Biochemist: The target is a nuclear transport factor 2 family protein from Gammaproteobacteria.

Target sequence: MTTRTLEQRISDLEDLSAIEQLRHRYWLALMDKKVDELLDCFAEDARLEYGFGIVLEGKAAIDEFFQGLLKAPDLIRQVPRGANRQITLIDPETAKGRWLVEVVVVRESQEKGTRIGVQYFEDYRKVAGHWRIATMKNDYLSFESVELKDGP

Starting minibinder: MTKKEIEEKAYKLLLEFMNISGPGVPYDFKDEMLKSDDVDEEEKELLRENFEIFKKQYLKIFGH

Computed backbone of the complex, before any changes:
């Protein structure tokens, strides 16, 4: 059963592309501080293991957290980048992903920027024809100070 | 103090501490702040009593 029809192979490529676009929408929504667009990336019952034992369950908890994060008065910008993705299709409506992520965060209250390395381990679910993040687990890898030309 | 006031104070204290010690203390910030001469006793007690709030504020500093 390793042979797939042409239609099945095209559908798999479309799903891989759609999941990649979902992650891009997430990171662009973060950078643009568009909380509603960020929330739309998650399944209604999404579960985020965000770090330090903090778990956000459901869109209400996720909303509260990201409203605070993105509306912090000192946040000037974040520049998130994802790379080295591995996306595994499990069945037509579920998939898993692993990403290496780098974020540069610039805050008015800090003299230097912060560069953070993190891995995401995720489950994706197709909901009404649209891929959503069902679970997300962060594994922090590195933290660096970044010199800013004119300060934050 | 209200929850909102604690959240705002925790956020500010964490940022000030990170300016002193650098950004590389994410899992040890409680122990590092409690040991630091740059954090006064009132601030240390606030951290001890409100550690779950401090954890959430710390994660918000990282973004992503």
């Amino acid at each position: 059963m390793t042979t797939r029809t042409l239609e099945q192979r095209i559908s798999d490529l479309e799903d891989l592309s759609a999941i990649e676009q979902l992650r891009h929408r997430y990171w662009l929504a973060l950078m643009d501080k568009k909380v509603d667009e960020l929330l739309d990336c998650f399944a209604e019952d999404a579960r985020l293991e965000y770090g330090f034992g903090i778990v956000l369950e459901g869109k209400a908890a996720i909303d509260e957290f990201f409203q605070g994060l993105l509306k912090a008065p000192d946040l000037i910008r974040q520049v998130p980048r994802g790379a080295n993705r591995q996306i595994t299709l499990i069945d037509p409506e579920t998939a898993k992903g692993r990403w290496l992520v780098e974020v540069v965060v610039v805050r008015e209250s800090q003299e230097k920027g912060t560069r953070i390395g993190v891995q995401y381990f995720e489950d994706y679910r197709k909901v009404a024809g649209h891929w959503r993040i069902a679970t997300m687990k962060n594994d922090y890898l590195s933290f660096e100070s970044v010199e800013l030309k004119d300060g934050p | 103090m209200t929850k909102k006031e604690i959240e705002e104070k925790a956020y500010k204290l964490l940022l000030e501490f990170m300016n002193i010690s650098g950004p590389g203390v994410p899992y040890d910030f409680k122990d590092e702040m409690l040991k630091s001469d740059d954090v006064d006793e009132e601030e240390k007690e606030l951290l001890r009593e409100n550690f779950e709030i401090f954890k959430k504020q710390y994660l918000k500093i990282f973004g992503h």

Structural biologist: Every structure and binding outcome here is a computer prediction, not a measurement.

Biochemist: Does P23I+P26W+I61W compromise predicted binding relative to the starting design?

Structural biologist: Yes, it does. The swaps enlarge binder side chains in a loop, helix 2 and helix 4. Neither design settles into a reliable pose, so contacts cannot explain the drop. The start remains the running best.

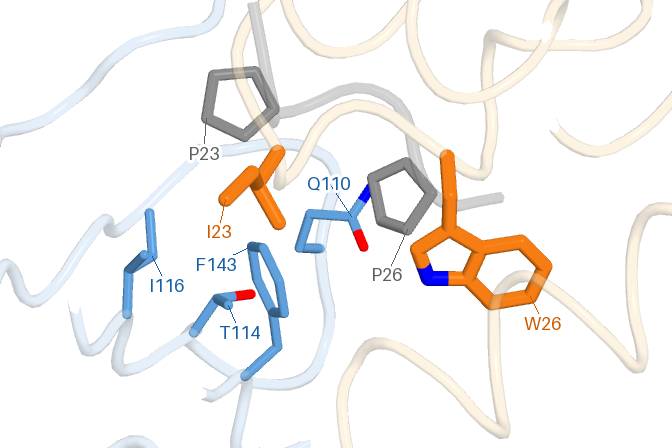
P23I and P26W near target Q110, T114, I116 and F143, with the old binder laid onto the new pose, old side chains gray, new ones orange and target residues blue. These views use one predicted model apiece and draw its polar contacts as dashes; the text goes by what most predictions agree on, which may be fewer bonds.

Biochemist: Weaker or stronger: the binder with G24M+K60R?

Structural biologist: Stronger, by prediction, and it becomes the running best. A credible pose appears. In helix 4, R60 lies against target G68 and hydrogen bonds to its backbone, while its own backbone bonds to target R107. Loop residue M24 only grazes target F143. Arginine's reach may help, but neither swap is tested alone.

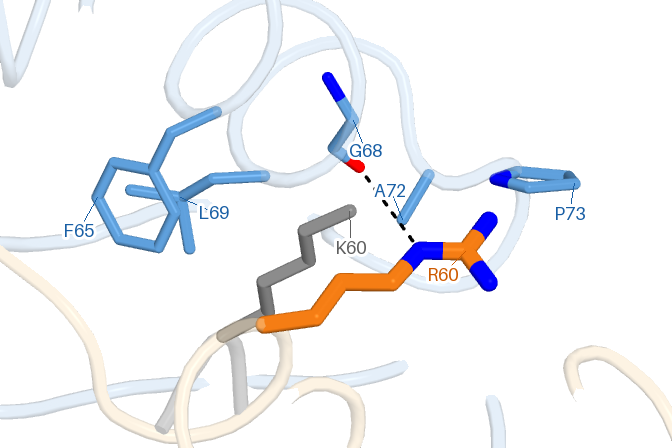
K60R beside target F65, G68, L69 and A72.

Biochemist: Rank L59Q+H64M against the running best: which binds more strongly?

Structural biologist: The running best, by a wide predicted margin; the variant has no dependable pose. Binder L59 had packed against target Y50, I54 and F65, a greasy patch probably ill suited to glutamine. The binder's terminal H64 had nestled among target V103, V118, Y120 and Y140, making a side-chain hydrogen bond to Y120 that methionine is unlikely to replace.

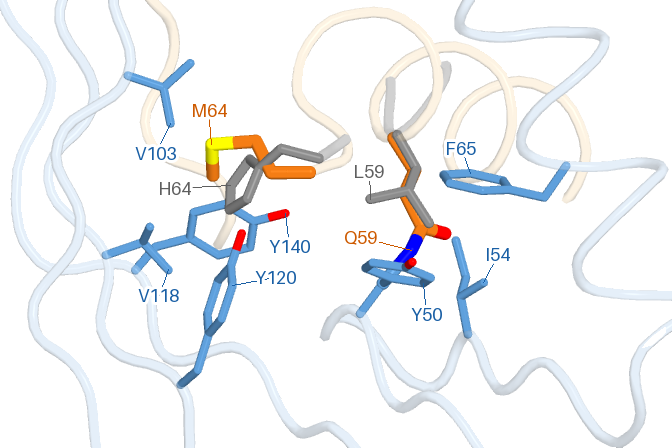
L59Q and H64M among target Y50, I54, F65, Y120 and Y140.

Biochemist: Statement: M18A+M24A+Y58H would impair recognition of the target. True?

Structural biologist: True, in the model. Binder positions 18 and 24 make only glancing contact either way. In helix 4, however, Y58 had rested on target F52 and F143, and the smaller, more polar histidine just brushes F52. Binder L15 and N19 also lose hydrogen bonds to the target's Q110 and E111.

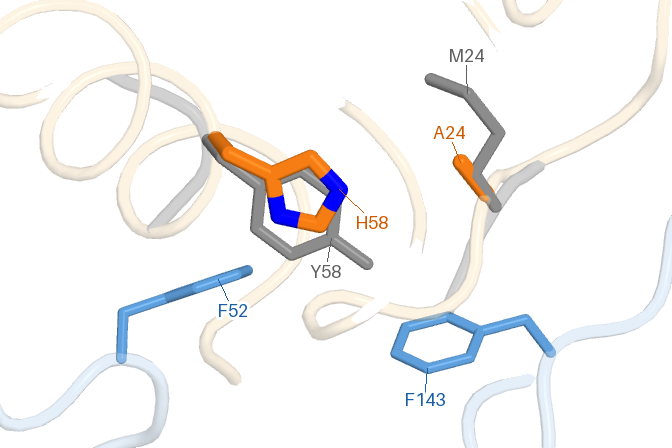
Y58H and M24A with target F52 and F143.

Biochemist: Would Y11K+H64N help or hurt the interaction?

Structural biologist: Hurt, badly, the prediction says, leaving no trustworthy pose. Y11, in binder helix 1, had hydrogen bonded to target D74 and R107, and lysine may sit poorly near that arginine. H64's ring goes too, so this variant cannot separate the two effects.

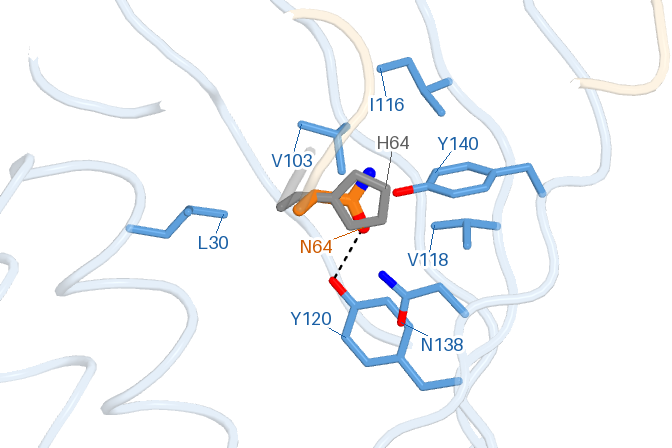
H64N amid target V103, V118, Y120, N138 and Y140.

Biochemist: Does L15G+P23V+H64Y bind more tightly or more loosely than the running best?

Structural biologist: Far more loosely, as computed, with no reliable placement. Binder L15 had leaned on target Q110, and P23 on target T114 and F143. Glycine removes that side chain and may destabilize helix 1, valine frees the loop, and tyrosine may crowd H64's pocket.

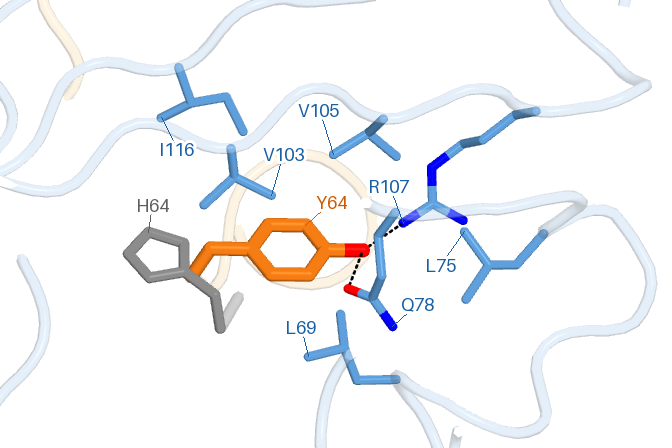
H64Y near target L69, Q78, V103, V105 and R107.

Biochemist: Does L15V+Y58H compromise binding?

Structural biologist: Yes, predicted binding falls. Binder V15 only skims target D74, S109 and Q110, without the backbone hydrogen bond to Q110 seen with leucine. H58 keeps target F52 but loses F143. Both shorter side chains seem to leave gaps, though binder P23 picks up target S145.

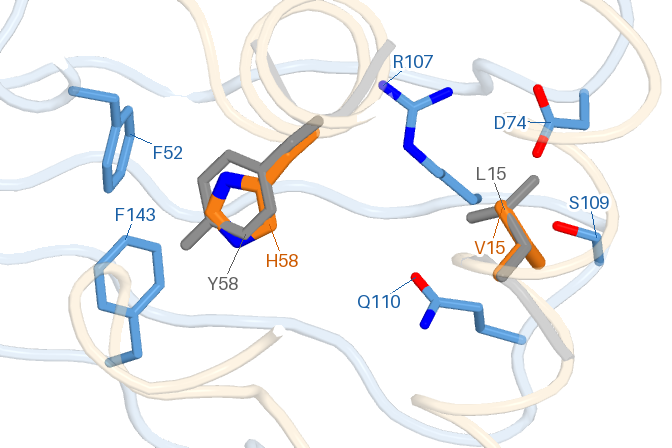
L15V and Y58H with target F52, S109, Q110 and F143.

Biochemist: Weaker or stronger with Y11L+Y27F+K55R?

Structural biologist: Weaker, in the prediction. Binder L11 cannot make tyrosine's hydrogen bonds to target D74 and R107, and F27, in helix 2, drifts off target F52. R55, in helix 4, preserves lysine's packing and hydrogen bond to F52, so I suspect the missing tyrosines. A new salt bridge from binder K56 to target E64 does not compensate.

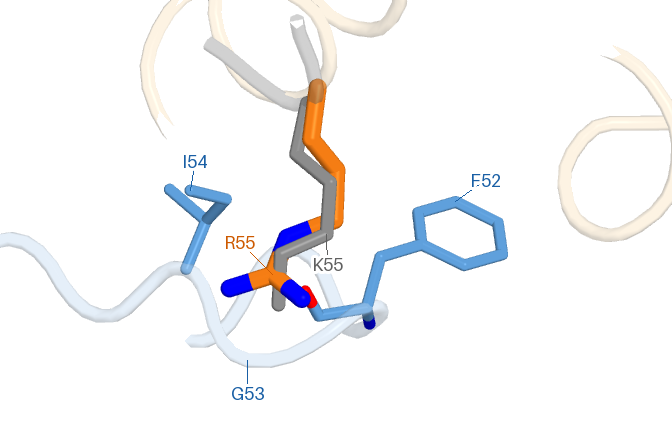
K55R beside target F52, G53 and I54.

Biochemist: How does Y11D+P26H rank against the running best?

Structural biologist: The running best is predicted to bind more strongly. Binder D11 makes no lasting contact, perhaps being too short and repelled by target D74. In helix 2, P26 had packed against target F52, Y140 and F143; histidine keeps Y140 and makes a backbone hydrogen bond with F52. The pose shifts, and binder L15 and N19 lose their hydrogen bonds to target Q110 and E111.

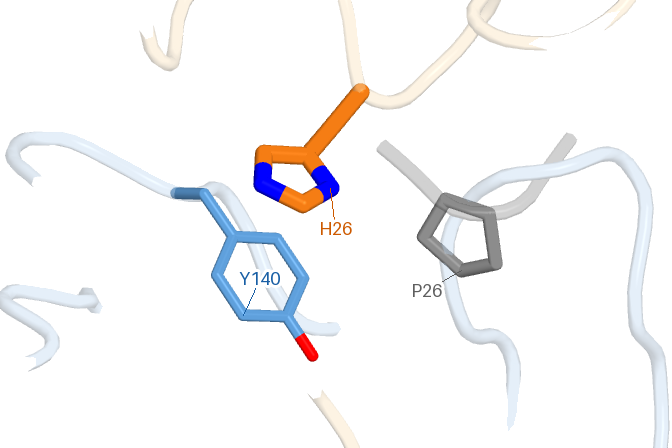
P26H near target Y140, with the old binder laid onto the new pose.

Biochemist: K55Y+I61A would impair recognition. True?

Structural biologist: True, as modelled. Binder Y55 packs against target F52 and I54, but its hydrogen bond goes to the backbone of Y50 instead of F52. A61 keeps the backbone bond to target R107 without isoleucine's packing there. Binder Y58 also slips off F52, possibly displaced by the new ring.

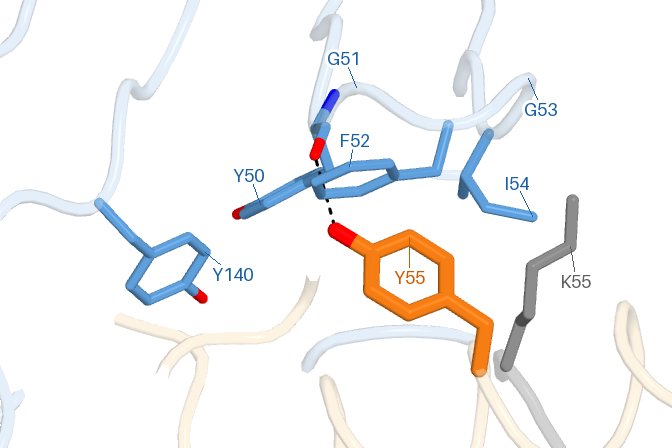
K55Y with target Y50, F52 and I54.

Biochemist: Would L15F+Y58V help or hurt?

Structural biologist: It is expected to hurt, and the pose becomes uncertain. Phenylalanine may be too bulky for binder L15's place against target Q110, while valine probably cannot span target F52 and F143 as Y58 does.

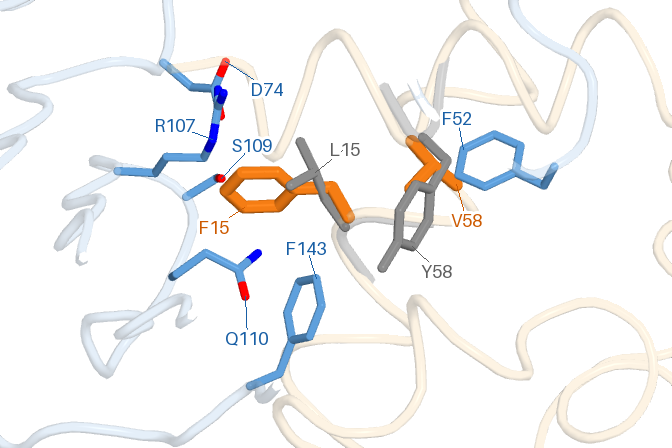
L15F and Y58V near target F52, Q110 and F143, with the variant laid onto the earlier design's pose.

Biochemist: Is binding tighter or looser with P23I+Y58F?

Structural biologist: Looser, according to the model. Binder F58 retains the packing against target F52 and F143, whereas I23 gives up proline's contacts with target T114 and F143. That points toward the loop, where proline's rigid ring may set the shape, though tyrosine's hydroxyl could also matter.

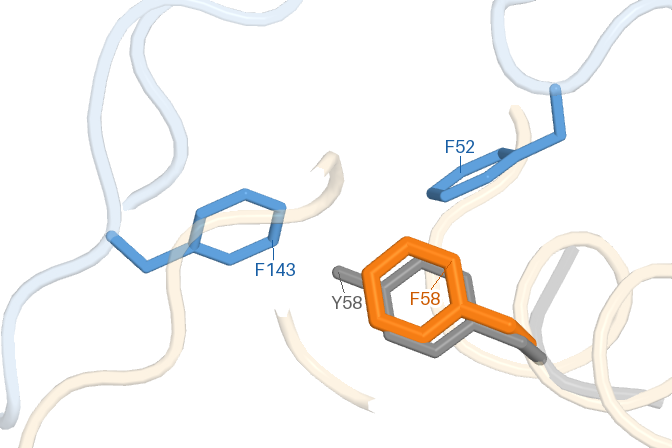
Y58F with target F52 and F143.

Biochemist: Does V25Q+K56I+F62Q compromise binding?

Structural biologist: No, it is a large predicted improvement and the new running best. In helix 4, I56 keeps lysine's contact with target I54 and adds F65, plausibly a better match for that hydrophobic patch. Loop residue Q25 stays on target F143, and Q62 keeps target I116 and F143 while releasing T114. Binder K3 gains a salt bridge to target E64, although binder E7 nears that same acid. No single swap can take the credit.

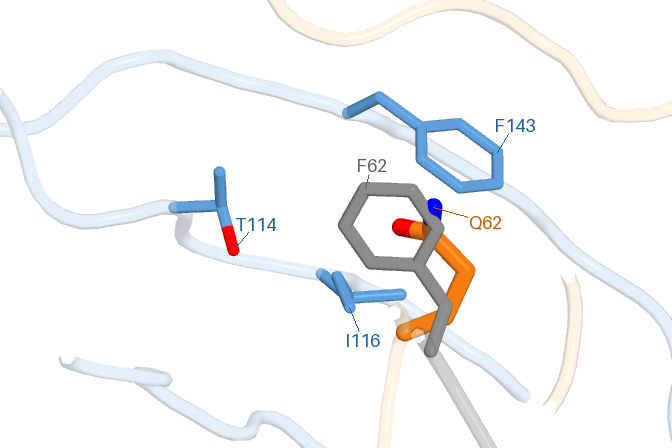
F62Q beside target T114, I116 and F143.

Biochemist: Weaker or stronger: L15Y+N19Y+K55F?

Structural biologist: Much weaker, by prediction, with no convincing pose. In helix 1, N19 had hydrogen bonded to the backbone of target S109 and E111, with L15 alongside on Q110. Two tyrosines may overcrowd that target loop. Phenylalanine also lacks the amine with which binder K55 bonds to target F52's backbone.

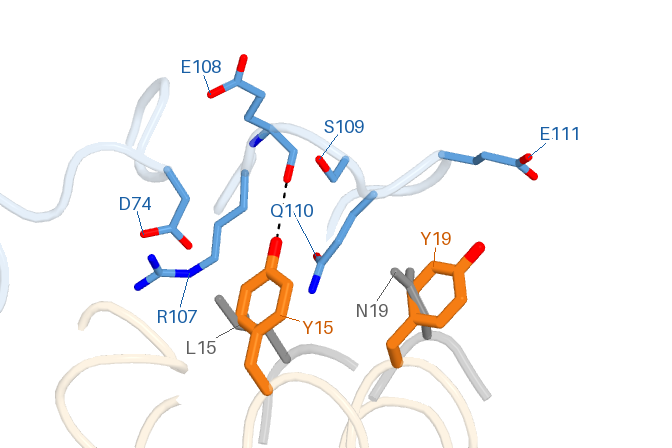
L15Y and N19Y near target S109, Q110 and E111.

Biochemist: Which binds more strongly, L15Q+M18R+K55D or the running best?

Structural biologist: The running best, and the computed gap is large. Yet binder Q15 adds hydrogen bonds to target D74, S109 and Q110, and R18 bonds to target T114. D55 keeps target I54 but loses both packing and hydrogen bonding to F52. That loss may dominate, or the new polar contacts may not repay the cost of shedding water.

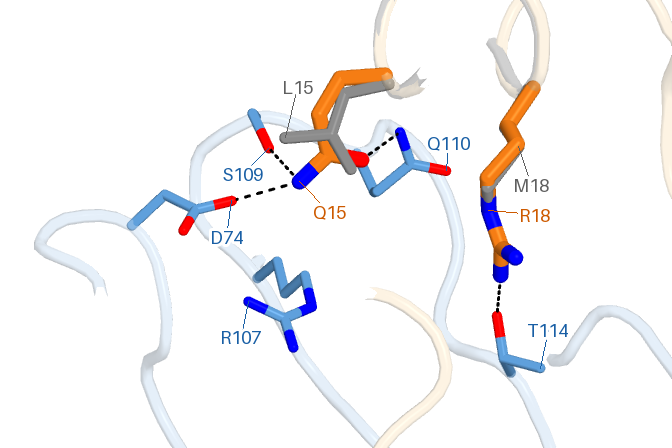
L15Q and M18R with target D74, S109, Q110 and T114.

Biochemist: L15N+G63W would impair recognition. True?

Structural biologist: True, and severely, in the prediction. Binder N15 hydrogen bonds to target S109 and Q110. In the binder's tail, W63 packs against target Y140 but loses glycine's backbone bond to Y50. Neighboring H64 loses its backbone bond to target Y26 and its packing on Y50, suggesting that the bulky ring dislodges the tail.

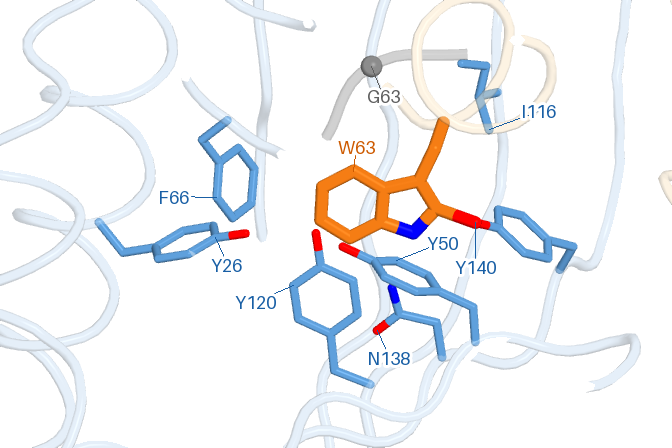
G63W among target Y26, Y50, Y120 and Y140.

Biochemist: Would M24I+F29L+H64N help or hurt?

Structural biologist: Neither, really; predicted binding is about level, and the running best stays. Binder I24 still skims target F143, and L29, in helix 2, still meets target F52. N64 loses histidine's packing but retains backbone bonds to target Y26, Q78 and Y120, with side-chain bonds to Y120 and N138. The earlier collapse with Y11K+H64N may therefore owe more to Y11K, though the surrounding sequence differs.

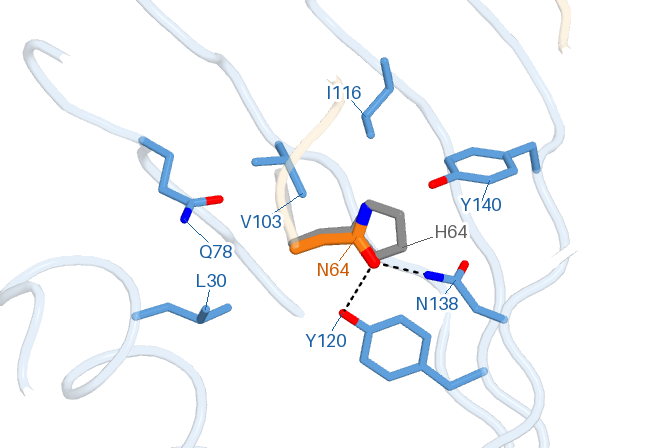
H64N with target Q78, Y120, N138 and Y140.

Biochemist: More tightly or more loosely with K55N+R60N?

Structural biologist: Far more loosely, the model says, and it cannot place the binder reliably. Binder K55 had reached target F52's backbone while lying along F52 and I54. R60 had stretched over target F65, G68 and L69 and bonded to the backbone of E64 and F65. Asparagine is probably too short for either job.

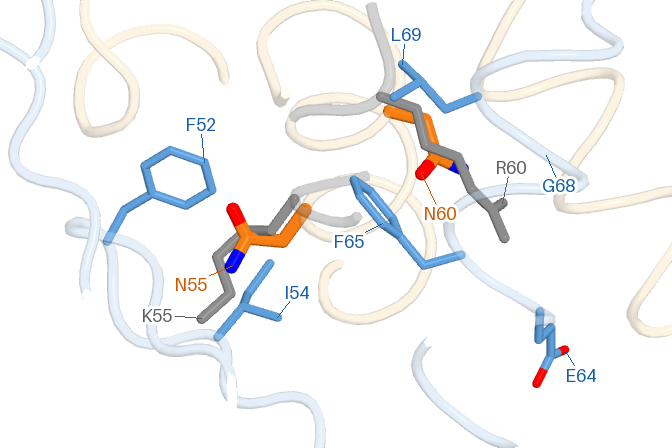
K55N and R60N near target F52, I54, E64, F65 and G68.

Biochemist: Does K30F+K35E compromise binding?

Structural biologist: No, predicted binding improves greatly, making this the running best. Both positions are in binder helix 2, and neither touches the target steadily before or after. Elsewhere, binder M18 settles against target Q110 and T114, and Q25 gains target F52, while P26 leaves target F143 and L59 leaves target Y140. The contacts do not explain the gain; an effect on the binder's fold or charge is possible.

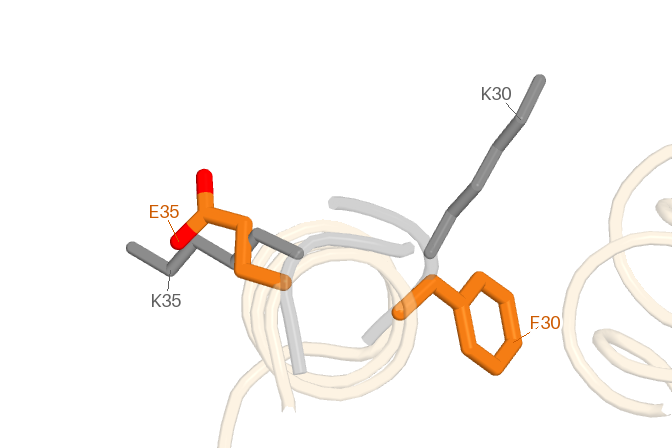
K30F and K35E, with no target residue close enough to be drawn.

Biochemist: Which design is best overall?

Structural biologist: That last variant, which carries G24M+V25Q+K30F+K35E+K56I+K60R+F62Q. It is predicted to bind far better than the start, with a confidently modelled interface.

Final sequence: MTKKEIEEKAYKLLLEFMNISGPMQPYDFFDEMLESDDVDEEEKELLRENFEIFKIQYLRIQGH

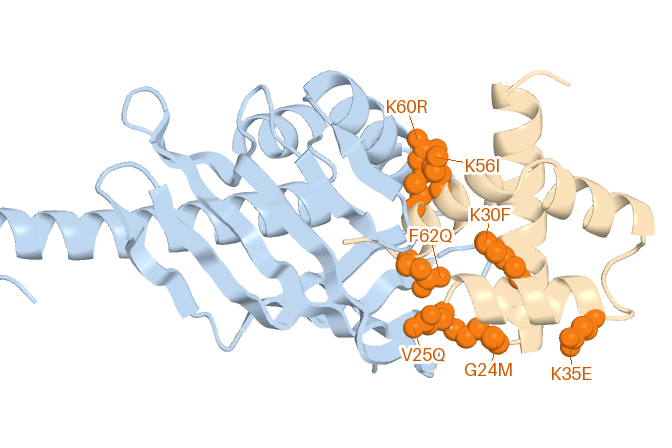
The final complex, with the target pale blue, the binder pale orange and side chains that differ from the start as orange spheres.

Biochemist: What does this target want from a binder?

Structural biologist: The predictions favor hydrophobic packing bordered by hydrogen bonds, many to the target's backbone, although the swaps come in groups and individual roles are inferred. Binder L59 and I56 cover the patch around target I54 and F65. Long, basic K55 and R60 combine packing with bonds to the backbone. Binder P23, Q25, P26 and Y27 engage the region around target F52 and F143, Q62 meets target I116 and F143, and keeping Y58 is favored.

On helix 1, the predictions favor tyrosine at 11 for target D74 and R107, and leucine at 15 and asparagine at 19 for the target loop around Q110. The tail suits glycine at 63 and a compact hydrogen bonder at 64, histidine or asparagine, in the pocket by target Y120.

They argue against bulky rings at binder positions 15, 19 and 63, short side chains at 55 and 60, a polar residue at 59, and replacing Y11 or either proline at 23 and 26. Extra hydrogen bonds alone do not ensure better predicted binding, and positions away from the interface, such as 30 and 35, can still matter.